# A helical minibinder across the helix and sheet of a DUF3316 protein

This site on a DUF3316 domain-containing protein from Vibrionaceae posed a problem of mixed chemistry. A helix offered aliphatic side chains flanked by charges, while nearby strands interspersed aromatic, polar and acidic groups. A binder had to cover the greasy patches while compensating the polar groups it took out of water.

Target sequence: MLARCLLIASVSLSSLSSYATIDDSDLNDIKNSIEKSQDTMHYVRTVSGSIPVPMPKLNEDKPAYSYYEIVSYDIYNSQGGKRMIQAVITNHSGGGIALKPKQIKAYFSNNTYVEPTRIEQKGKFAQGETKSVTLYFGETDASIIGLLTRSY

Starting minibinder, 86 residues in three helices: SEEARREVFRRLAERGVSADEFERTLRDLRSQAAFLSRALSSAPDDPSEAERFRLEFFRGALEEFRRNYRELASLFQRAVRKAAEQ

Predicted complex (target, then binder):
Amino acid sequence: MLARCLLIASVSLSSLSSYATIDDSDLNDIKNSIEKSQDTMHYVRTVSGSIPVPMPKLNEDKPAYSYYEIVSYDIYNSQGGKRMIQAVITNHSGGGIALKPKQIKAYFSNNTYVEPTRIEQKGKFAQGETKSVTLYFGETDASIIGLLTRSY
Amino acid sequence: SEEARREVFRRLAERGVSADEFERTLRDLRSQAAFLSRALSSAPDDPSEAERFRLEFFRGALEEFRRNYRELASLFQRAVRKAAEQ
């Protein structure tokens, strides 16, 4: 008697398990992977530092004077609105200095000029040294058009 | 298993993820990886310190895009396989 009841139960369980489908965790894993992928910094383009960027008319929008020269830069964005630049910069002044946010600005498609919220660089610039730096500009719907400094 | 793919997309759409968004995400990951791979393969043999740092950034980004592509493709394929088992 017990063995036949177990066989009936196992047949029923077998039938029910054949309807096992994707669950919420599978779908959430896909959604989370998409969101992570869309939050990744996408390369946009490389720009030569020799390509001019309009200087703002208002003094408060202008970069501070410096001896930094932009050689080239790589523009990155994310779909979530993150904006970032990887820039190659030469210091034409004396050594032992670090690039400061007020000395470099991004020009955006909405005609604004924004200093970086954070600069990542290894060490300081020696005299005549060329270094790569990472510039973060927070989040915005506007696109980066270019990057500018202001020479004496 | 076209039917299984349609079921997975239907379930994703209920969560606000369209088939277009999914396919665009995969395409963008692949396009970014292809571009960065070409940029790295055309790098000079003796790069300056600044160029080496820039190329390291490209290599890290390439690895991230490849990893994200494989992860998303694998998760989707698993979901399709489970849907086909019903």
């Amino acid at each position: 008697m017990l063995a036949r009841c177990l066989l009936i139960a196992s047949v029923s369980l077998s039938s029910l398990s054949s309807y096992a489908t994707i669950d919420d965790s599978d779908l959430n894993d896909i959604k989370n992977s998409i969101e992570k992928s869309q939050d990744t910094m996408h390369y946009v383009r490389t720009v030569s530092g020799s390509i001019p960027v309009p200087m703002p008319k208002l003094n408060e929008d202008k970069p501070a004077y410096s001896y930094y020269e932009i050689v080239s830069y790589d523009i990155y964005n994310s779909q979530g609105g993150k904006r970032m630049i990887q820039a190659v910069i030469t210091n034409h002044s004396g050594g032992g200095i670090a690039l400061k946010p007020k000395q470099i600005k991004a020009y955006f498609s909405n005609n604004t000029y924004v200093e970086p919220t954070r600069i990542e660089q290894k060490g300081k610039f020696a005299q005549g040294e060329t270094k790569s730096v990472t510039l973060y500009f927070g989040e915005t719907d506007a696109s980066i058009i270019g990057l500018l400094t202001r020479s004496y | 298993s076209e039917e299984a793919r349609r079921e997975v997309f239907r379930r994703l759409a209920e969560r606000g993820v369209s088939a277009d968004e999914f396919e665009r995400t995969l395409r963008d990951l692949r396009s970014q990886a292809a571009f960065l791979s070409r940029a790295l393969s055309s790098a000079p043999d003796d790069p300056s310190e600044a160029e080496r740092f820039r190329l390291e950034f490209f290599r890290g980004a390439l690895e991230e895009f490849r990893r994200n592509y494989r992860e998303l493709a694998s998760l989707f394929q698993r979901a399709v396989r489970k849907a086909a088992e019903q």

All structures and binding effects described here were computed, not measured. Each design was made from the running best, initially this starting sequence.

## Helix 3 and the chain ends

The first design was F58I+Q86L. Binder Phe58, in helix 3, lay against target Tyr43, Asp74 and Tyr76, and the binder's terminal Gln86 rested on target Thr21. Predicted affinity hardly moved, and neither edit was kept. Ile58 only grazed Asp74 and Tyr76, and Leu86 found no lasting partner, so the original packing seemed dispensable.

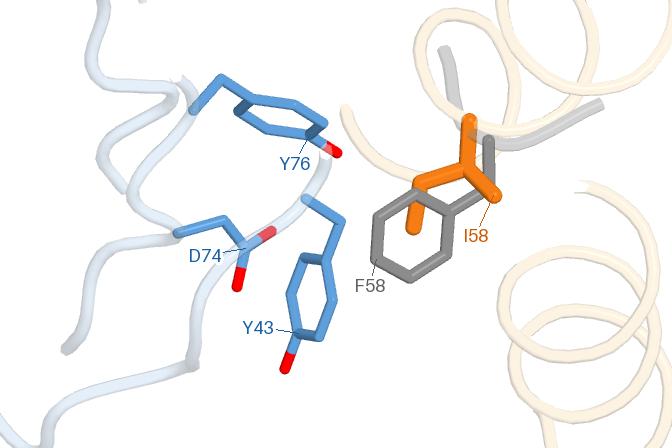
F58I beside target Tyr43, Asp74 and Tyr76, with the old side chain gray, the new one orange and target residues blue. Throughout, dashed lines are the polar contacts of just the one model drawn; the discussion ignores those that don't recur across predictions.

S1N changed the binder's first residue, which had no stable contact with the target. Predicted binding was essentially unchanged, and Ser1 stayed. Asn1 was equally detached, which probably explained the result.

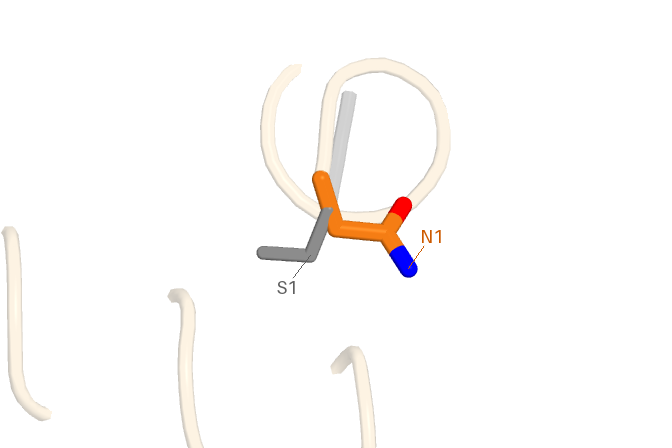
S1N, with no target residue near enough to draw.

In R54Y+Q86L, the terminal edit beside target Thr21 joined one in helix 3, where binder Arg54 hydrogen-bonded to target Thr46 and formed a salt bridge with Asp74. Predicted affinity fell sharply, and the pair was discarded. The complex could not be modelled reliably, leaving no new contacts to read. Since Q86L had been tolerated in another pairing, suspicion fell on replacing the arginine.

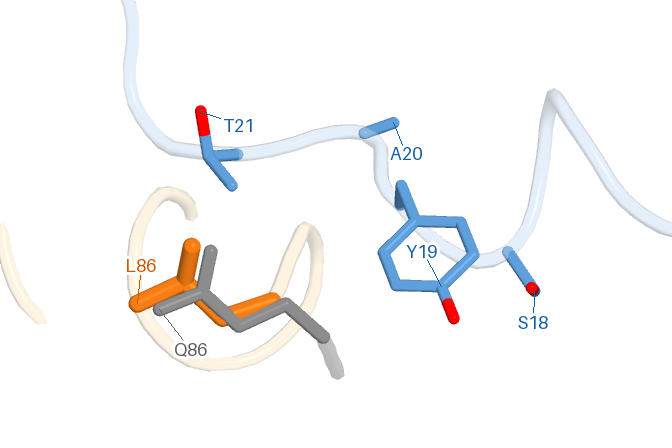
Q86L, laid onto the earlier design's pose, near target Ser18, Tyr19, Ala20 and Thr21.

F76A+E85R altered two helix 3 residues that only brushed the target, Phe76 at Ile30 and Glu85 at Ser18. Predicted affinity stayed level, and the running best stood. Ala76 still skimmed Ile30 and Arg85 had no steady partner, so there had apparently been little to lose.

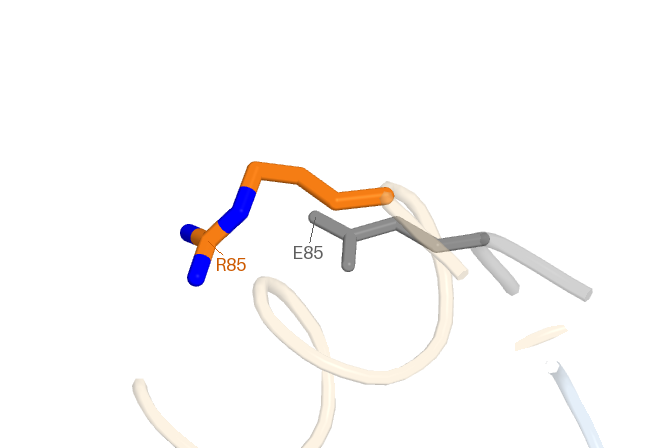
E85R, with no target residue within drawing distance.

F53N+R54N replaced binder Phe53, which leaned on target Ser132, and Arg54, the partner of target Thr46 and Asp74. The pair was predicted to weaken binding and was dropped. Asn53 scarcely reached Ser132, while Asn54 hydrogen-bonded to it and left Asp74 behind. The lost salt bridge was a plausible cause, though this design could not separate the edits.

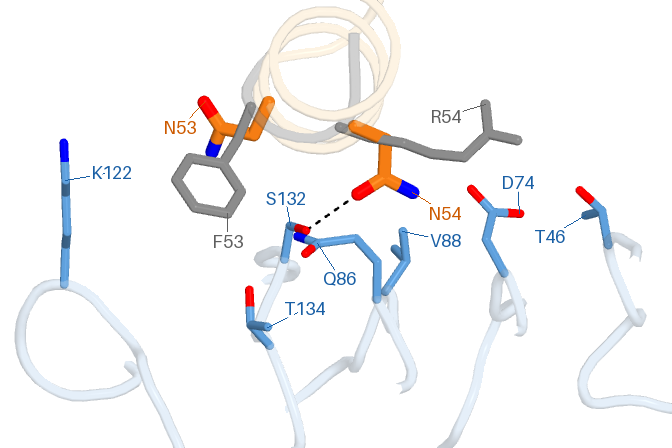
F53N+R54N among target residues including Thr46, Asp74 and Ser132.

## Around the target helix

R15A trimmed a helix 1 arginine that paired with target Asp24, lay across Leu27 and made a backbone hydrogen bond to Lys31. Predicted affinity was about the same, and Arg15 was retained. Of those contacts, Ala15 preserved only the backbone bond. The ion pair may have been worth little in competition with water.

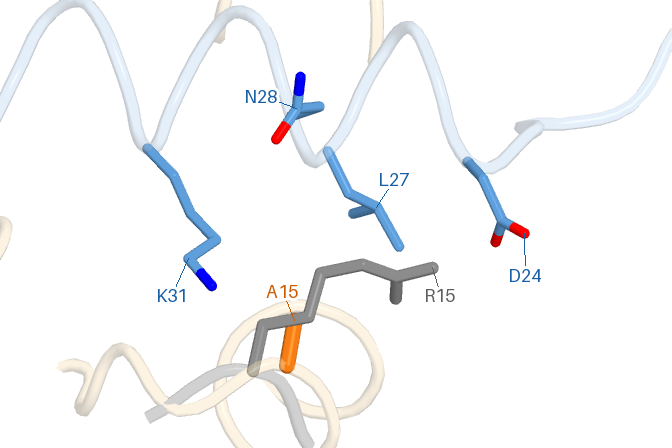
R15A with target Asp24, Leu27, Asn28 and Lys31.

Next came D28E+E71M. Binder Asp28, in helix 2, lightly touched target His42 and Gln79, and Glu71, in helix 3, formed a salt bridge with target Lys36. The edits made no real difference to predicted binding and were set aside. The longer Glu28 settled against His42, while Met71 gave up the bridge and grazed target Ser33. Either both effects were small or they cancelled.

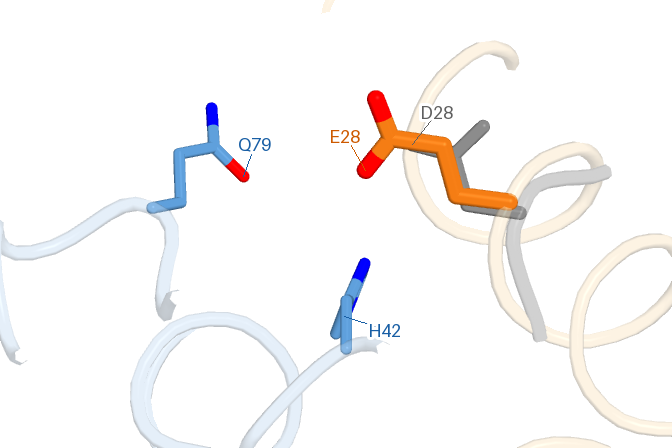
D28E near target His42 and Gln79.

A83S added a hydroxyl late in helix 3, where Ala83 just reached target Ile22. Predicted affinity held steady, and the alanine stayed. Ser83 made the same glancing contact, as might be expected at the edge of an interface.

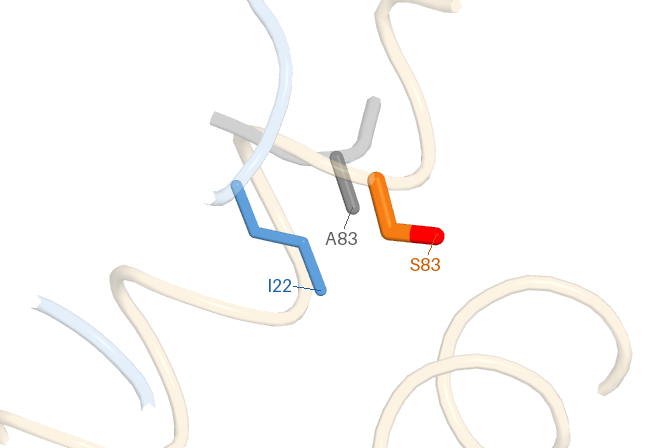
A83S beside target Ile22.

## Helix 3 against the sheet and the target helix

R54N+K82M neutralized two binder cations: Arg54, at target Thr46 and Asp74, and Lys82, which lay on target Ile22 and paired with Asp26. Predicted affinity fell, and the design was rejected. Asn54 again turned to target Ser132, Met82 made only faint contacts, and binder Phe58 slipped off target Tyr43 and Asp74. Either missing salt bridge could have contributed.

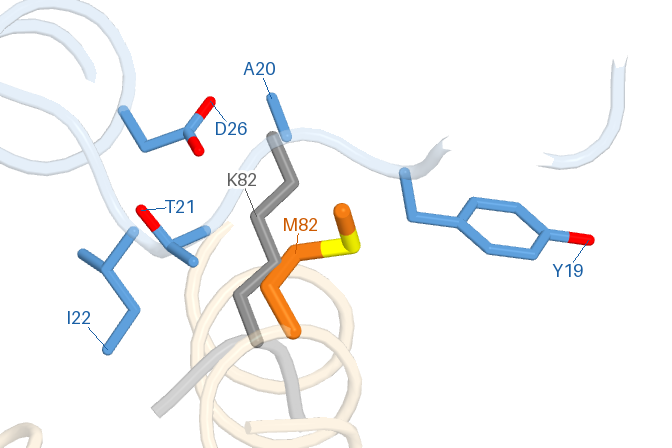
K82M near target residues including Thr21, Ile22 and Asp26.

D28Q+L72H changed binder Asp28, at the fringe of target His42 and Gln79, and Leu72, which sat against target Ile34. Predicted binding was comparable, so neither edit advanced. Gln28 rested on His42, and His72 hydrogen-bonded to target Ser33 and Ser37. However, the binder shifted, and helix 2 lost contacts with target Ser37, Gln38 and Tyr43, perhaps offsetting the new bonds.

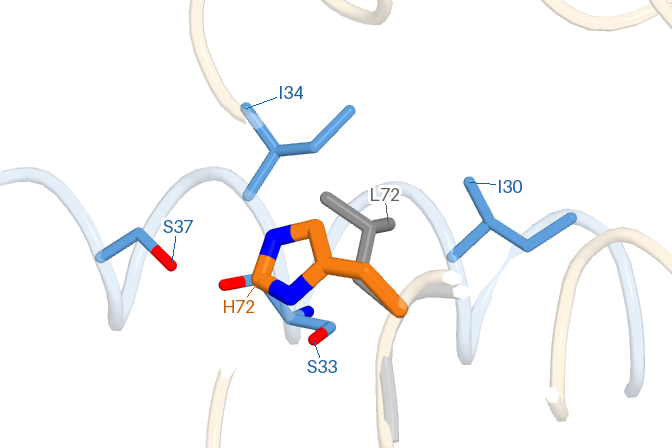
L72H with target Ile30, Ser33, Ile34 and Ser37.

R54N was then made alone, removing the arginine that engaged target Thr46 and Asp74. By itself it was predicted to weaken binding, and Arg54 stayed. Asn54 once more bonded to target Ser132. A short neutral amide apparently could not replace a long cation reaching a carboxylate, which could also account for both earlier pairs containing this edit.

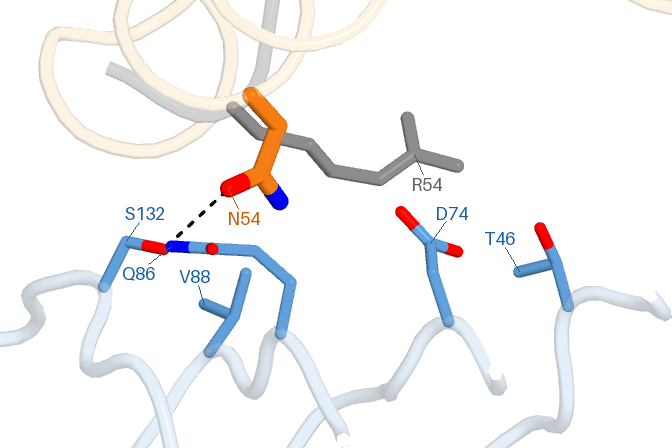
R54N with target Thr46, Asp74, Gln86, Val88 and Ser132.

F53L+E85A shortened binder Phe53, on target Ser132, and Glu85, marginally in touch with target Ser18. Predicted affinity was little affected, and the running best remained. Leu53 only brushed Ser132 and Ala85 had no stable contact, suggesting that the ring at 53 contributed little in this arrangement.

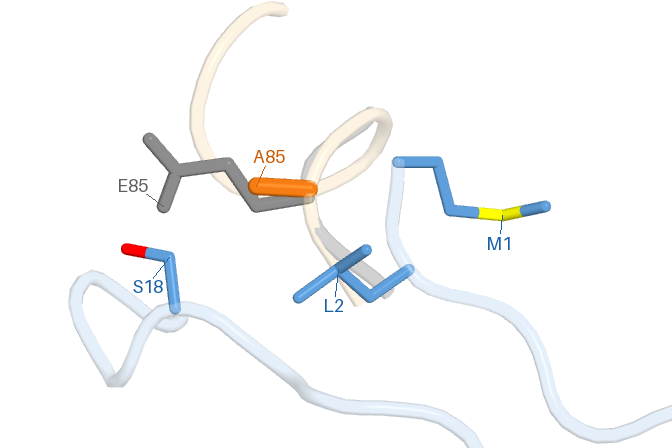
E85A near target Met1, Leu2 and Ser18.

R78K+K82M faced the acidic end of the target helix, where binder Arg78 bridged to Asp26 and Asp29, and binder Lys82 met Ile22 and Asp26. No clear change in predicted affinity followed, and the edits were not adopted. Lys78 kept a bridge to Asp26, while Met82 lay on target Thr21. One cation seemed sufficient here.

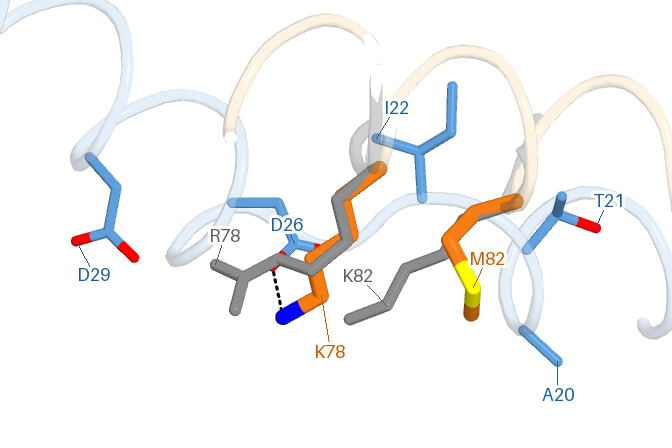
R78K+K82M with target Ala20, Thr21, Ile22, Asp26 and Asp29.

F57N put a small amide in place of a helix 3 ring that covered target Tyr76, Met84 and Gln86. Predicted affinity rose, and this became the running best. Asn57 hydrogen-bonded to the target's Gln86. Nearby, binder Phe53 gained packing against target Val88 and Lys131, and binder Glu49 against target Thr130, although binder Gln32 lost target Tyr43. The amide probably suited its polar partner, and its smaller size may have let the helix settle differently on the sheet.

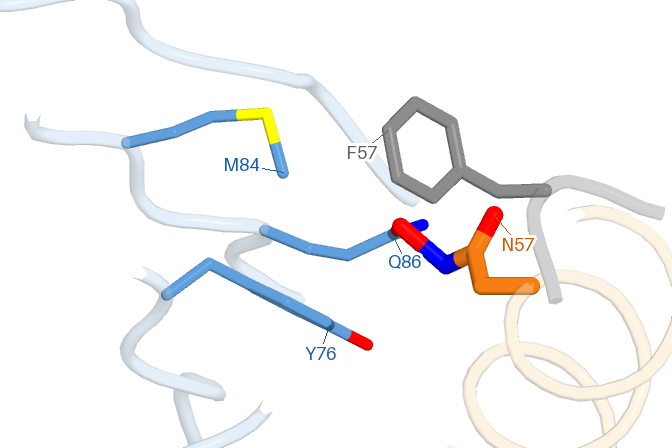
F57N facing target Tyr76, Met84 and Gln86.

## Helix 2 and its neighbours

With Asn57 in place, T25V swapped a hydroxyl for a methyl on binder Thr25, which now rested on target Ile34. Predicted binding stayed much the same, and the edit was left out. Val25 only skirted target Ile34, Ser37 and Gln38, and binder Glu21 lost its hold on Ile34 and Gln38. Extra hydrophobicity without closer packing seemed to buy nothing.

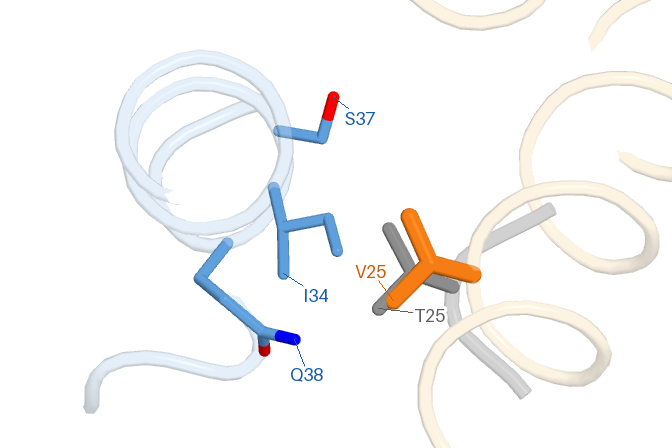
T25V beside target Ile34, Ser37 and Gln38.

L29Y+L75F made two binder leucines aromatic: Leu29 in helix 2, against target Ser37, and Leu75 in helix 3, against target Asp29 and Ile30. The pair was predicted to strengthen binding and joined F57N in the running best. Tyr29 stayed on Ser37, Phe75 covered Asp29 and Ser33, and binder Phe76 now packed against Ile30. Broader side chains may have fitted the target helix more snugly, but neither edit could be credited alone.

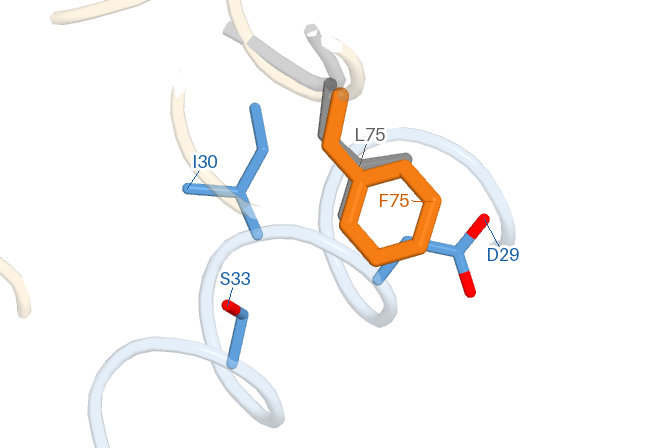
L75F against target Asp29, Ile30 and Ser33.

A39L enlarged a helix 2 alanine that had no persistent target contact. Predicted affinity dropped, so Ala39 was kept. Leu39 reached target Tyr43, and binder Phe58 gained packing on target Asp74 and Tyr76, but the contacts that binder Glu49 and Phe53 had acquired with F57N disappeared. The added bulk probably disturbed how helix 3 sat on the sheet.

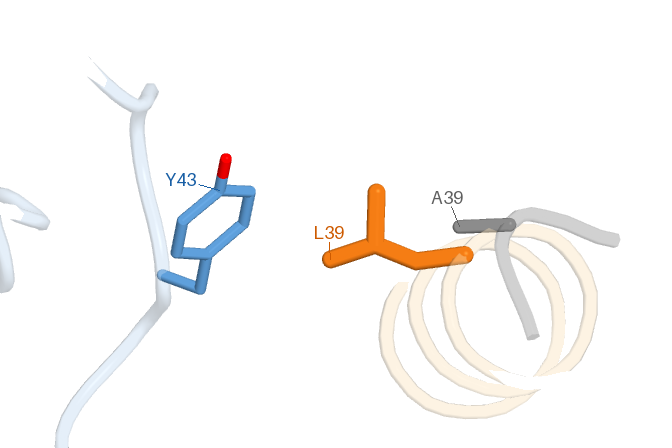
A39L next to target Tyr43.

## Contacts from helices 3 and 1

R54M+E64A replaced binder Arg54, still paired with target Asp74, and Glu64, which only grazed target Thr40. Predicted affinity fell steeply, and the edits were discarded. No dependable binding arrangement emerged. Methionine has much of arginine's length without its charge, so the result again pointed to the salt bridge, although a contribution from E64A could not be excluded.

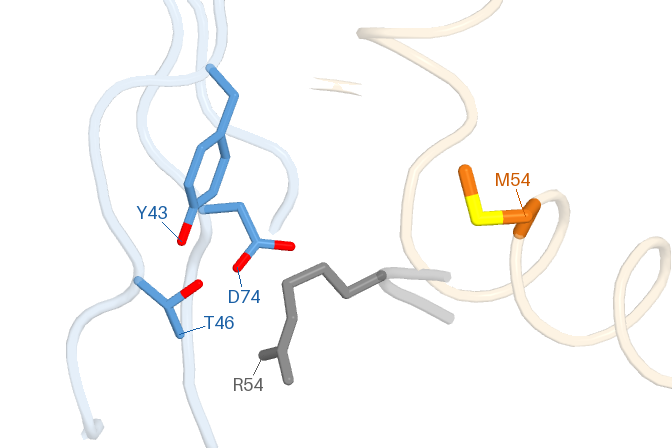
R54M, laid onto the earlier design's pose, with target Tyr43, Thr46 and Asp74.

R15I+F53L changed binder Arg15, which touched target Asp24, Leu27, Asn28 and Lys31, and binder Phe53, now spread over target Val88, Lys131 and Ser132. This design was predicted to weaken binding and was not kept. Ile15 held Leu27 and Lys31 but lost Asp24 and Asn28, while Leu53 retained only Ser132. Both positions had tolerated edits earlier. The ring may have mattered more once it had more to cover, but isoleucine at 15 could also have been responsible.

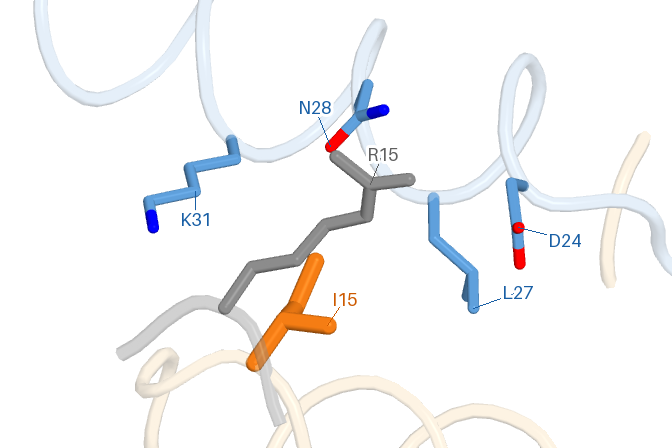
R15I with target Asp24, Leu27, Asn28 and Lys31.

## The whole interface

The best design overall carried L29Y+F57N+L75F, and its predicted affinity was far above that of the start.

Final sequence: SEEARREVFRRLAERGVSADEFERTLRDYRSQAAFLSRALSSAPDDPSEAERFRLENFRGALEEFRRNYRELASFFQRAVRKAAEQ

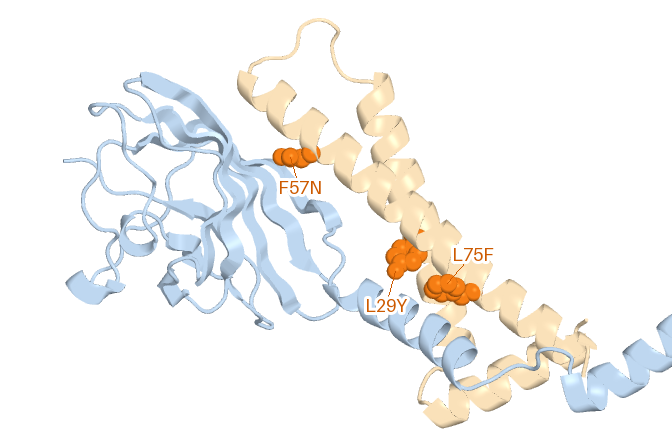
The final complex, with the target pale blue, the binder pale orange and the side chains changed by L29Y+F57N+L75F as orange spheres.

On the sheet, the predictions most clearly favored arginine at binder position 54, opposite target Asp74, since every design that replaced it fared worse. They also favored a small amide at 57 facing the target's Gln86 and, less certainly, phenylalanine at 53 over target Val88 and Lys131.

Along the target helix, they favored aromatics at binder positions 29 and 75, taken together. Binder Leu12, Phe22, Leu72 and Phe76 covered the strip formed by target Leu27, Ile30 and Ile34, though the first two were never varied and the others tolerated edits. Binder Arg78 and Lys82 met the acidic end of that helix, where one cation appeared enough.

The predictions argued against neutralizing binder position 54, adding bulk at 39, or combining isoleucine at 15 with leucine at 53, and edits at the chain ends offered no evident gain.